# Shaping a minibinder for the fibronectin type-III domain of LRFN2

The target is the fibronectin type-III domain of human LRFN2 (leucine-rich repeat and fibronectin type-III domain-containing protein 2). The site is a stretch of beta sheet and its neighboring loops, where exposed methionines lie among polar and charged side chains.

Target sequence: PPERAVLVSEVTTTSALVKWSVSKSAPRVKMYQLQYNCSDDEVLIYRMIPASNKAFVVNNLVSGTGYDLCVLAMWDDTATTLTATNIVGCAQFFTKAD

The starting minibinder, 85 residues long: DDDDVPPDQREIVEFFVEHANRNPALAAARFRAVRRYRRGRISRREALVRILSLYFPGKSRARLRSILSGMSPAALRLLMRRLEQ

Co-folded model of the target and the binder:
């Protein structure tokens, strides 16, 4: 999956705007999942994002901190009736210092 | 009650409910968790974690708790009510 498919912008001390895109030939997405953590922490935070959205503002971040973030797409696998998950892309960013 | 659910959160609730309804073979396990919740033996959040883990076996309970922590109380109440049906 292309890592440039996820862009982070408008980074503040505590927030960031995350935008992503998917190929129009890709399977119809049912839901997105955002997963992120600060770079020194093993604990991931997960957020569900409706398929109609391709942007999300991540809030409540720690200032002056590096973050790793990935966007995953979820859709129905009609062959197995299970929800399939693929990585749309990932990004790293640093919040501004206070 | 239902009118207090943010629109984006309602879409998330519908995603979970539609997924669960497509797999009726898990209904017995789902309703065991519902019964424990109704008897006061587990919280709504714990019941939701148990139920969703049946339908998303590749997601750990910790991941499911994190997902639920991002949902409003109204959305969680609606989700539980829908899964009790």
């Amino acid at each position: 999956p292309p890592e440039r498919a996820v862009l982070v912008s408008e980074v503040t001390t505590t927030s960031a705007l995350v935008k992503w895109s998917v190929s129009k030939s890709a399977p119809r997405v049912k839901m997105y999942q955002l997963q992120y953590n600060c770079s020194d922490d093993e604990v991931l935070i997960y957020r569900m994002i409706p398929a109609s959205n391709k942007a999300f503002v991540v809030n409540n971040l720690v200032s002056g901190t590096g973050y790793d973030l990935c966007v995953l797409a979820m859709w129905d696998d009609t062959a197995t009736t299970l929800t399939a998950t693929n990585i749309v892309g990932c990004a790293q960013f640093f919040t501004k210092a206070d | 009650d239902d009118d207090d659910v943010p629109p984006d959160q309602r879409e998330i609730v519908e995603f979970f409910v539609e997924h669960a309804n497509r797999n009726p073979a898990l209904a017995a396990a789902r309703f065991r968790a519902v019964r424990r919740y109704r008897r006061g033996r587990i919280s709504r959040r714990e019941a939701l974690v148990r139920i969703l883990s049946l339908y998303f076996p590749g997601k750990s309970r910790a991941r499911l708790r994190s997902i639920l922590s991002g949902m409003s109380p109204a959305a969680l109440r609606l989700l539980m009510r829908r899964l009790e049906q």

The binder meets the site with helices 1 and 4. Each design below makes one substitution in the baseline, meaning the best design so far. All structures and binding outcomes here are computed, and none comes from a laboratory measurement.

## 1. Glu11Asp

Problem: Can Glu11, in binder helix 1, be shortened by one carbon while keeping its charge?

Solution: Glu11Asp is predicted to bind far more weakly. Glutamate rests against target Pro50, whereas the aspartate design has no reliable pose. Lost reach is a possible cause, at least in this baseline.

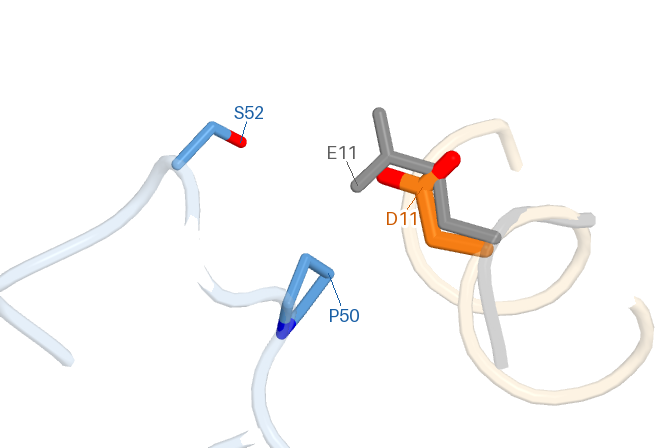
Glu11Asp overlaid on the baseline pose, with the old side chain in gray, the new one in orange, and target Pro50 and Ser52 in blue. Only one of the repeated predictions is pictured each time, with dashes for its possible hydrogen bonds; a bond that most other predictions lack is treated as absent in the text.

## 2. Glu11Ala

Problem: Does small, helix-friendly alanine suit the same position?

Solution: Predicted affinity is much lower with Glu11Ala. The binder cannot be placed with confidence, which suggests that a good helix former does not make up for glutamate's contact with target Pro50.

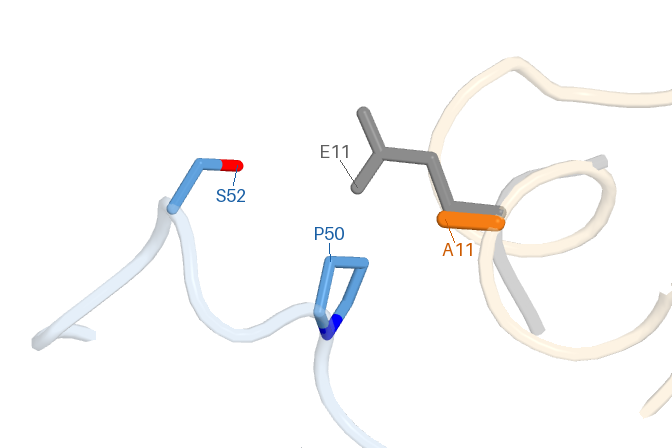
Glu11Ala overlaid on the baseline pose, near target Pro50 and Ser52.

## 3. Ser66Thr

Problem: What happens when Ser66, in binder helix 4, gains a methyl group?

Solution: Ser66Thr is predicted to weaken binding sharply. Serine lies against target Tyr46 and hydrogen bonds to that residue's backbone, while its own backbone bonds to target Arg47. Threonine yields no dependable pose, perhaps because its branch crowds this close approach.

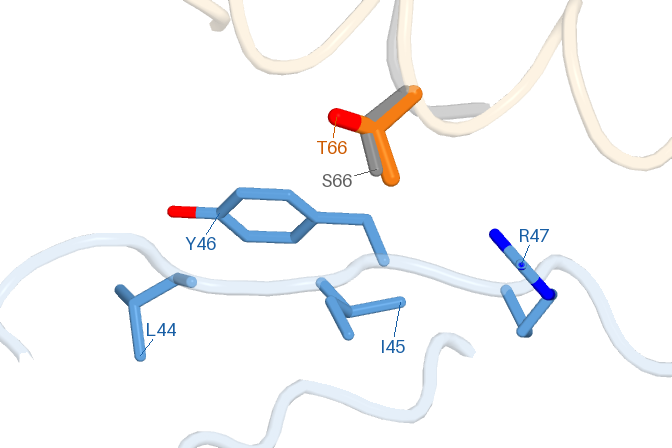
Ser66Thr overlaid on the baseline pose, beside target Leu44, Ile45, Tyr46 and Arg47.

## 4. His19Val

Problem: How does a compact hydrophobic residue fare in place of His19 in binder helix 1?

Solution: His19Val is predicted to bind more tightly and becomes the baseline. Histidine touches and hydrogen bonds to target Thr83, which valine only grazes. Meanwhile, binder Arg22 gains a hydrogen bond to the backbone of target Thr81, and binder Arg63 moves its hydrogen bond from target Tyr46 to Gln33. The benefit may come from these rearrangements more than from valine's own contact.

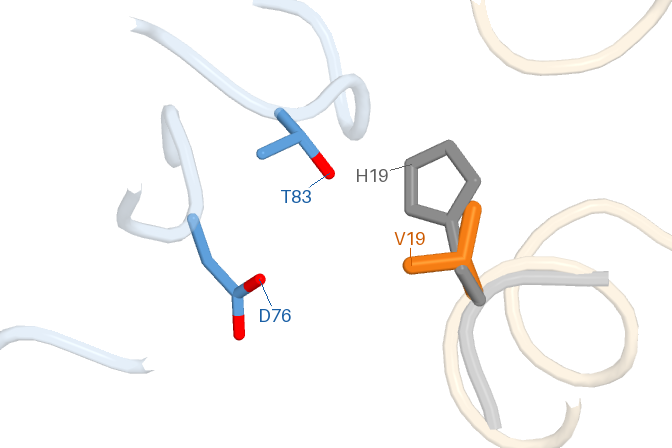
His19Val with target Asp76 and Thr83.

## 5. Glu11Asp

Problem: With Val19 in place, does the binder accept aspartate at position 11?

Solution: Glu11Asp again gives a far lower predicted affinity. The baseline's glutamate still leans on target Pro50, and shortening it again leaves the docking uncertain.

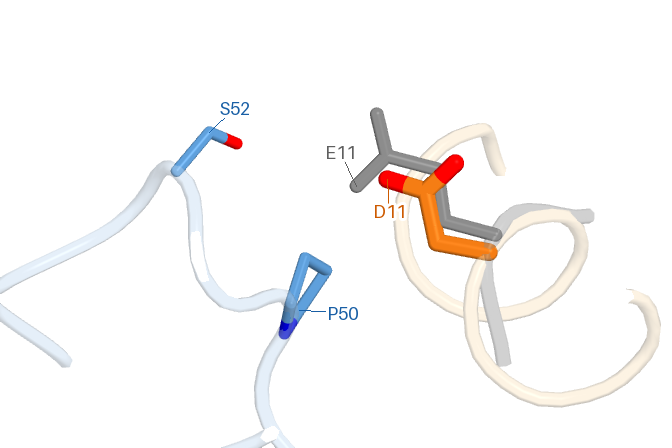
Glu11Asp overlaid on the baseline pose, near target Pro50 and Ser52.

## 6. Ile67Thr

Problem: Can Ile67, in binder helix 4, become smaller and more polar?

Solution: Ile67Thr is predicted to bind much more weakly. Isoleucine contacts target Met48, as do binder Ile12, Phe15 and Phe16. No trustworthy pose emerges with threonine, whose hydroxyl is probably a poor fit for this greasy cluster.

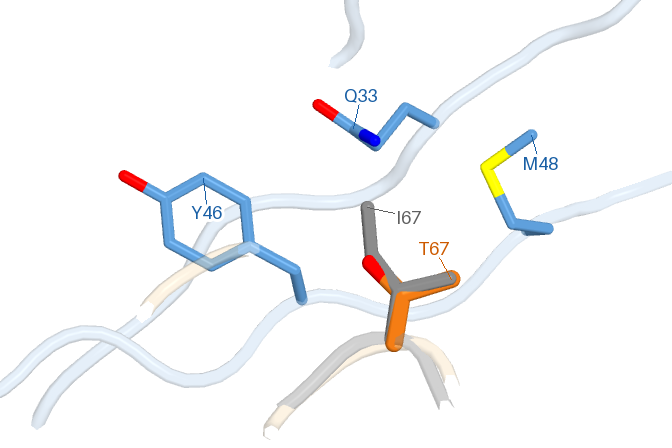
Ile67Thr overlaid on the baseline pose, with target Gln33, Tyr46 and Met48.

## 7. Phe15Thr

Problem: What does threonine do in place of the aromatic Phe15 in binder helix 1?

Solution: Phe15Thr is predicted to weaken binding greatly. The ring spans target Lys30, Met31, Met48 and Met74, while the threonine design has no clear placement. Flexible methionines mold well around nonpolar groups, and a small polar residue likely offers them too little.

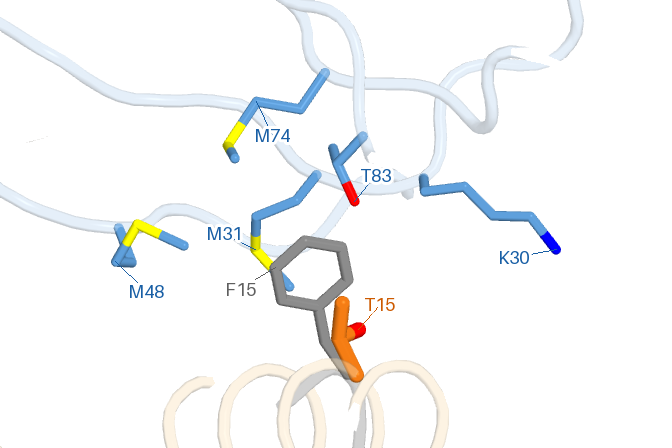
Phe15Thr overlaid on the baseline pose, with target Lys30, Met31, Met48 and Met74.

## 8. Ser66Arg

Problem: Does a long, charged side chain suit binder position 66?

Solution: With Ser66Arg, predicted affinity is far lower. Serine's close fit against target Tyr46 and Arg47 gives way to an uncertain pose. Taken with the threonine result, this suggests there is little room beside the target strand.

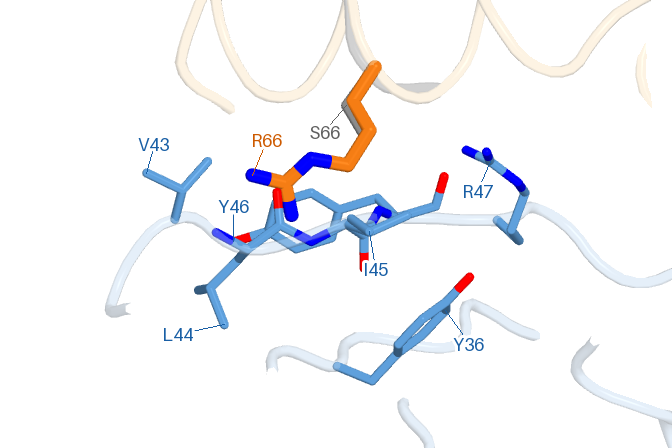
Ser66Arg overlaid on the baseline pose, with target Tyr36 and Val43 through Arg47.

## 9. Glu11Arg

Problem: What follows from reversing the charge at binder position 11?

Solution: Glu11Arg is predicted to bind far more weakly. Glutamate touches target Pro50, but arginine produces no reliable complex to compare. Charge alone is an unlikely explanation for this position's sensitivity, since aspartate also fares badly in this baseline.

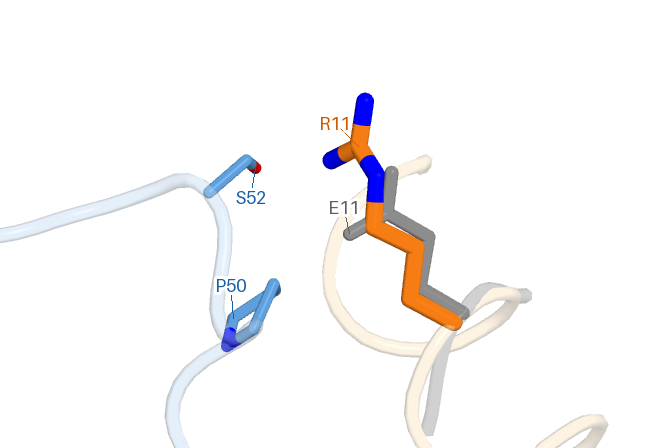
Glu11Arg overlaid on the baseline pose, near target Pro50 and Ser52.

## 10. Arg63Thr

Problem: Can threonine stand in for Arg63 in binder helix 4?

Solution: Arg63Thr is predicted to weaken binding. Threonine keeps the contact with target Tyr46 but lacks arginine's hydrogen bond to target Gln33. Binder Lys59 takes over that partner and binder Ile67 reaches Tyr46, while binder Arg22 loses its bond to target Thr81. The new contacts apparently do not repay the losses.

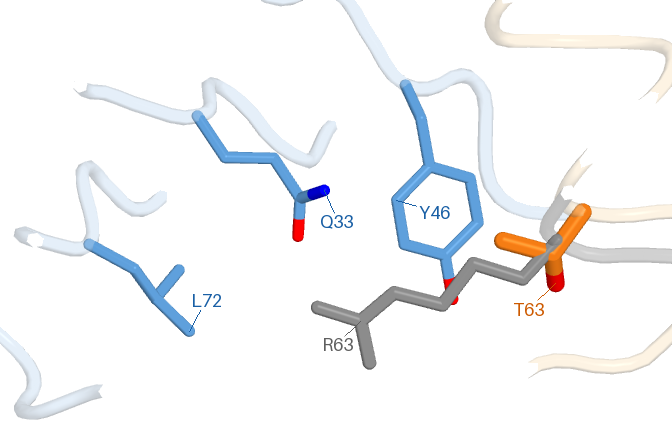
Arg63Thr with target Gln33, Tyr46 and Leu72.

## 11. Leu64Ala

Problem: What comes of trimming binder Leu64, a helix 4 residue with no persistent target contact?

Solution: Leu64Ala is predicted to strengthen binding, and it joins His19Val in the baseline. Alanine makes no lasting contact either, but the binder shifts. Its Phe15 and Phe16 reach target Leu82, and its Val19 meets target Thr80. Binder Arg22 gives up its links to target Asp76 and Thr81, and binder Arg63 its bond to target Gln33. The effect seems indirect: a smaller side chain may let the helices settle differently on the site.

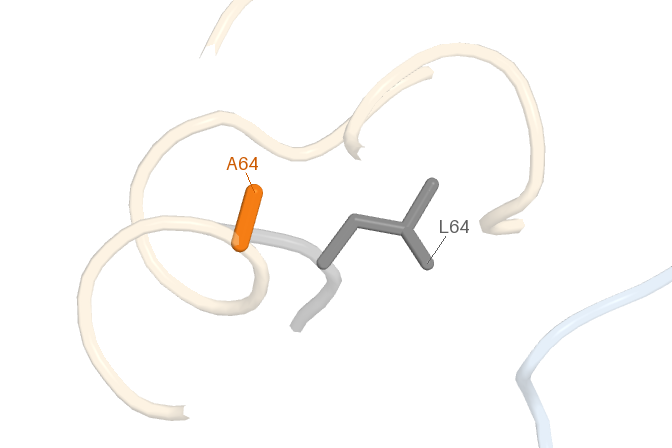
Leu64Ala, with no target residue close enough to be drawn.

## 12. Lys59Trp

Problem: How does a large aromatic residue fare in place of Lys59, in the binder loop before helix 4?

Solution: Lys59Trp is predicted to bind far more tightly and is carried into the baseline. Lysine has no stable partner on the target, whereas tryptophan lies against target Met48 and Met74. Its broad ring plausibly buries more of this hydrophobic patch. The salt bridge from binder Arg22 to target Asp76 returns, as does the hydrogen bond from binder Arg63 to target Gln33. In exchange, binder Ile12 leaves target Pro50, and binder Phe15 and Phe16 leave target Leu82.

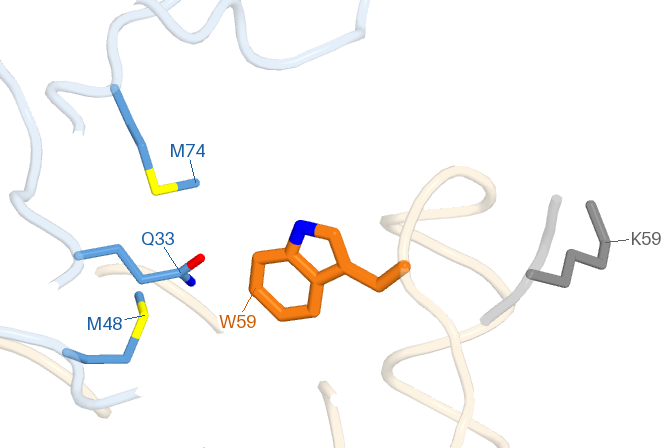
Lys59Trp with target Gln33, Met48 and Met74, the old binder overlaid on the new pose.

## 13. Arg50Gln

Problem: Does removing the charge of Arg50, in binder helix 3, matter?

Solution: Arg50Gln leaves predicted affinity about the same, so the baseline stays. Neither side chain engages the target consistently, which fits a position outside the interface.

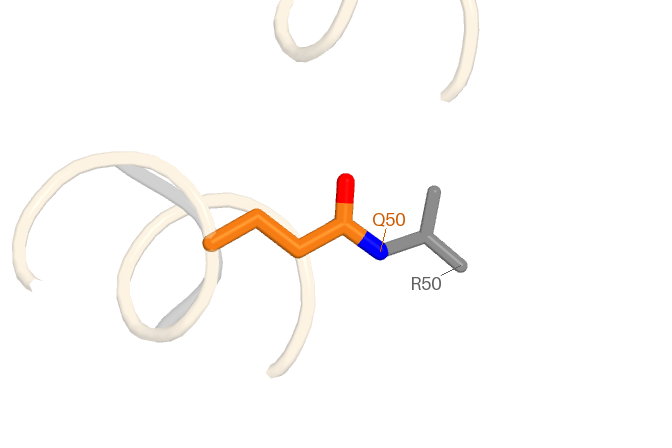
Arg50Gln, with no target residue near enough to be shown.

## 14. Phe15Ile

Problem: Can an aliphatic side chain replace the ring of binder Phe15?

Solution: Phe15Ile is predicted to bind about as tightly and is not adopted. Of the ring's target partners, isoleucine keeps only Met31. Its neighbors adjust: binder Ile12 picks up target Ile49 and Pro50, and binder Phe16 moves from target Met48 to Met31. The contrast with threonine suggests that hydrophobicity matters more than aromaticity here, although Trp59 may also cushion the change by covering Met48 and Met74.

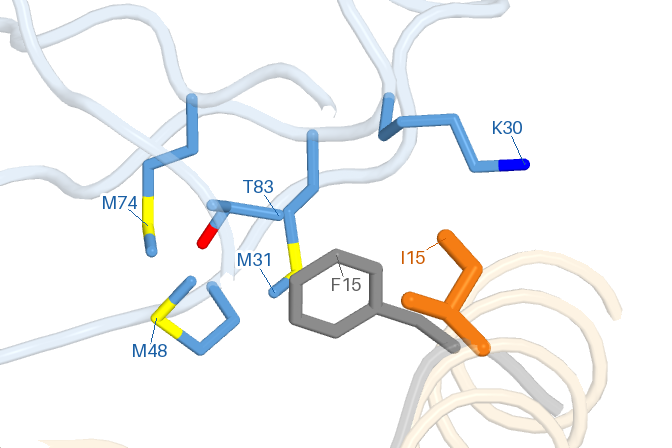
Phe15Ile with target Lys30, Met31, Met48 and Met74.

## 15. Asp8Tyr

Problem: What does tyrosine do in place of Asp8, early in binder helix 1?

Solution: Predicted affinity is essentially unchanged by Asp8Tyr, and the baseline keeps aspartate. Both residues touch target Pro50. Tyrosine swaps a hydrogen bond to target Asn53 for contact with target Phe56, seemingly an even trade.

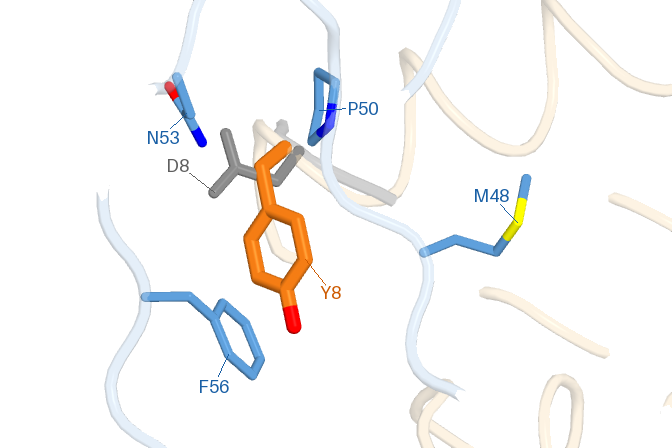
Asp8Tyr with target Met48, Pro50, Asn53 and Phe56.

## 16. Trp59Phe

Problem: How does a smaller aromatic ring compare at binder position 59?

Solution: Trp59Phe is predicted to bind more weakly, so tryptophan stays. Phenylalanine holds on to target Met74 but loses Met48, while binder Pro57 gains contact with target Leu82. This supports the idea that tryptophan helps by spanning both methionines.

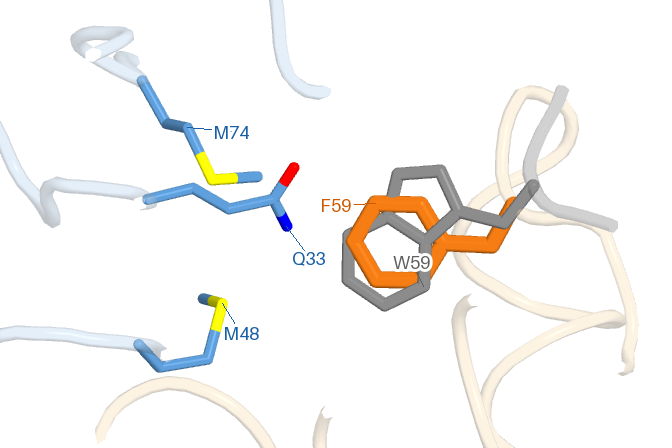
Trp59Phe with target Gln33, Met48 and Met74.

## 17. Glu11Asp

Problem: How does aspartate at position 11 fare in a binder that also carries Ala64 and Trp59?

Solution: This time Glu11Asp is predicted to leave binding about the same, and the baseline keeps glutamate. Both side chains contact target Pro50. An interface better anchored elsewhere may absorb a change that earlier baselines cannot.

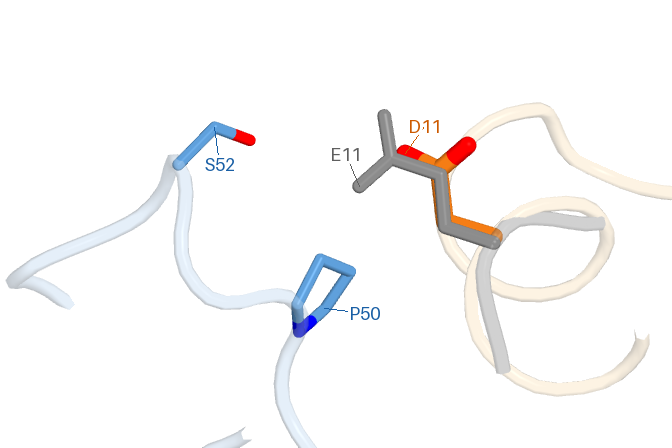
Glu11Asp with target Pro50 and Ser52.

## The best design

His19Val/Lys59Trp/Leu64Ala is the best design overall, and it is predicted to bind far more tightly than the starting minibinder.

Its sequence: DDDDVPPDQREIVEFFVEVANRNPALAAARFRAVRRYRRGRISRREALVRILSLYFPGWSRARARSILSGMSPAALRLLMRRLEQ

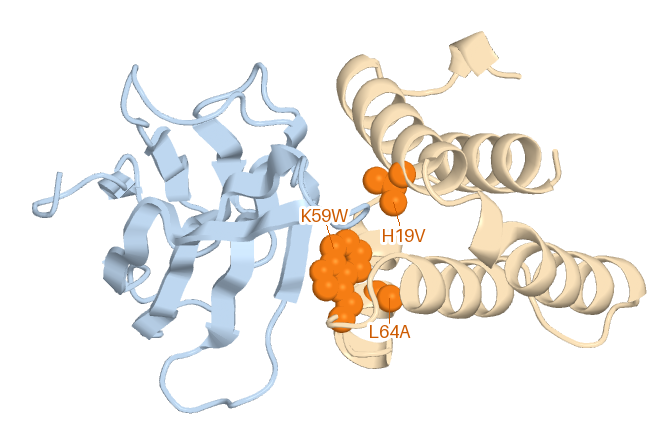
The final complex, with the target in pale blue, the binder in pale orange, and side chains that differ from the start as orange spheres.

## What this target wants from a binder

The predictions favor broad hydrophobic cover over target Met31, Met48 and Met74, supplied by binder Ile12, Phe15, Phe16, Phe56, Trp59 and Ile67. Position 59 does best with tryptophan, which reaches both Met48 and Met74. Position 15 accepts phenylalanine or, in the final baseline, isoleucine. Threonine is disfavored at both 15 and 67.

Around that patch, the models favor a small serine at binder position 66, hydrogen bonded to the target strand, and a long arginine at 63, reaching target Gln33. Bulkier residues at 66 are best avoided. Binder Glu18 and Arg22 add salt bridges to target Lys30 and Asp76, respectively, though neither is tested by substitution. Beside target Pro50, glutamate is the safest choice at binder position 11, with aspartate tolerated only in the final baseline.

Finally, the predictions favor valine at binder position 19 and alanine at 64. Neither makes much contact with the target, so their value probably lies in how they let the rest of the binder sit.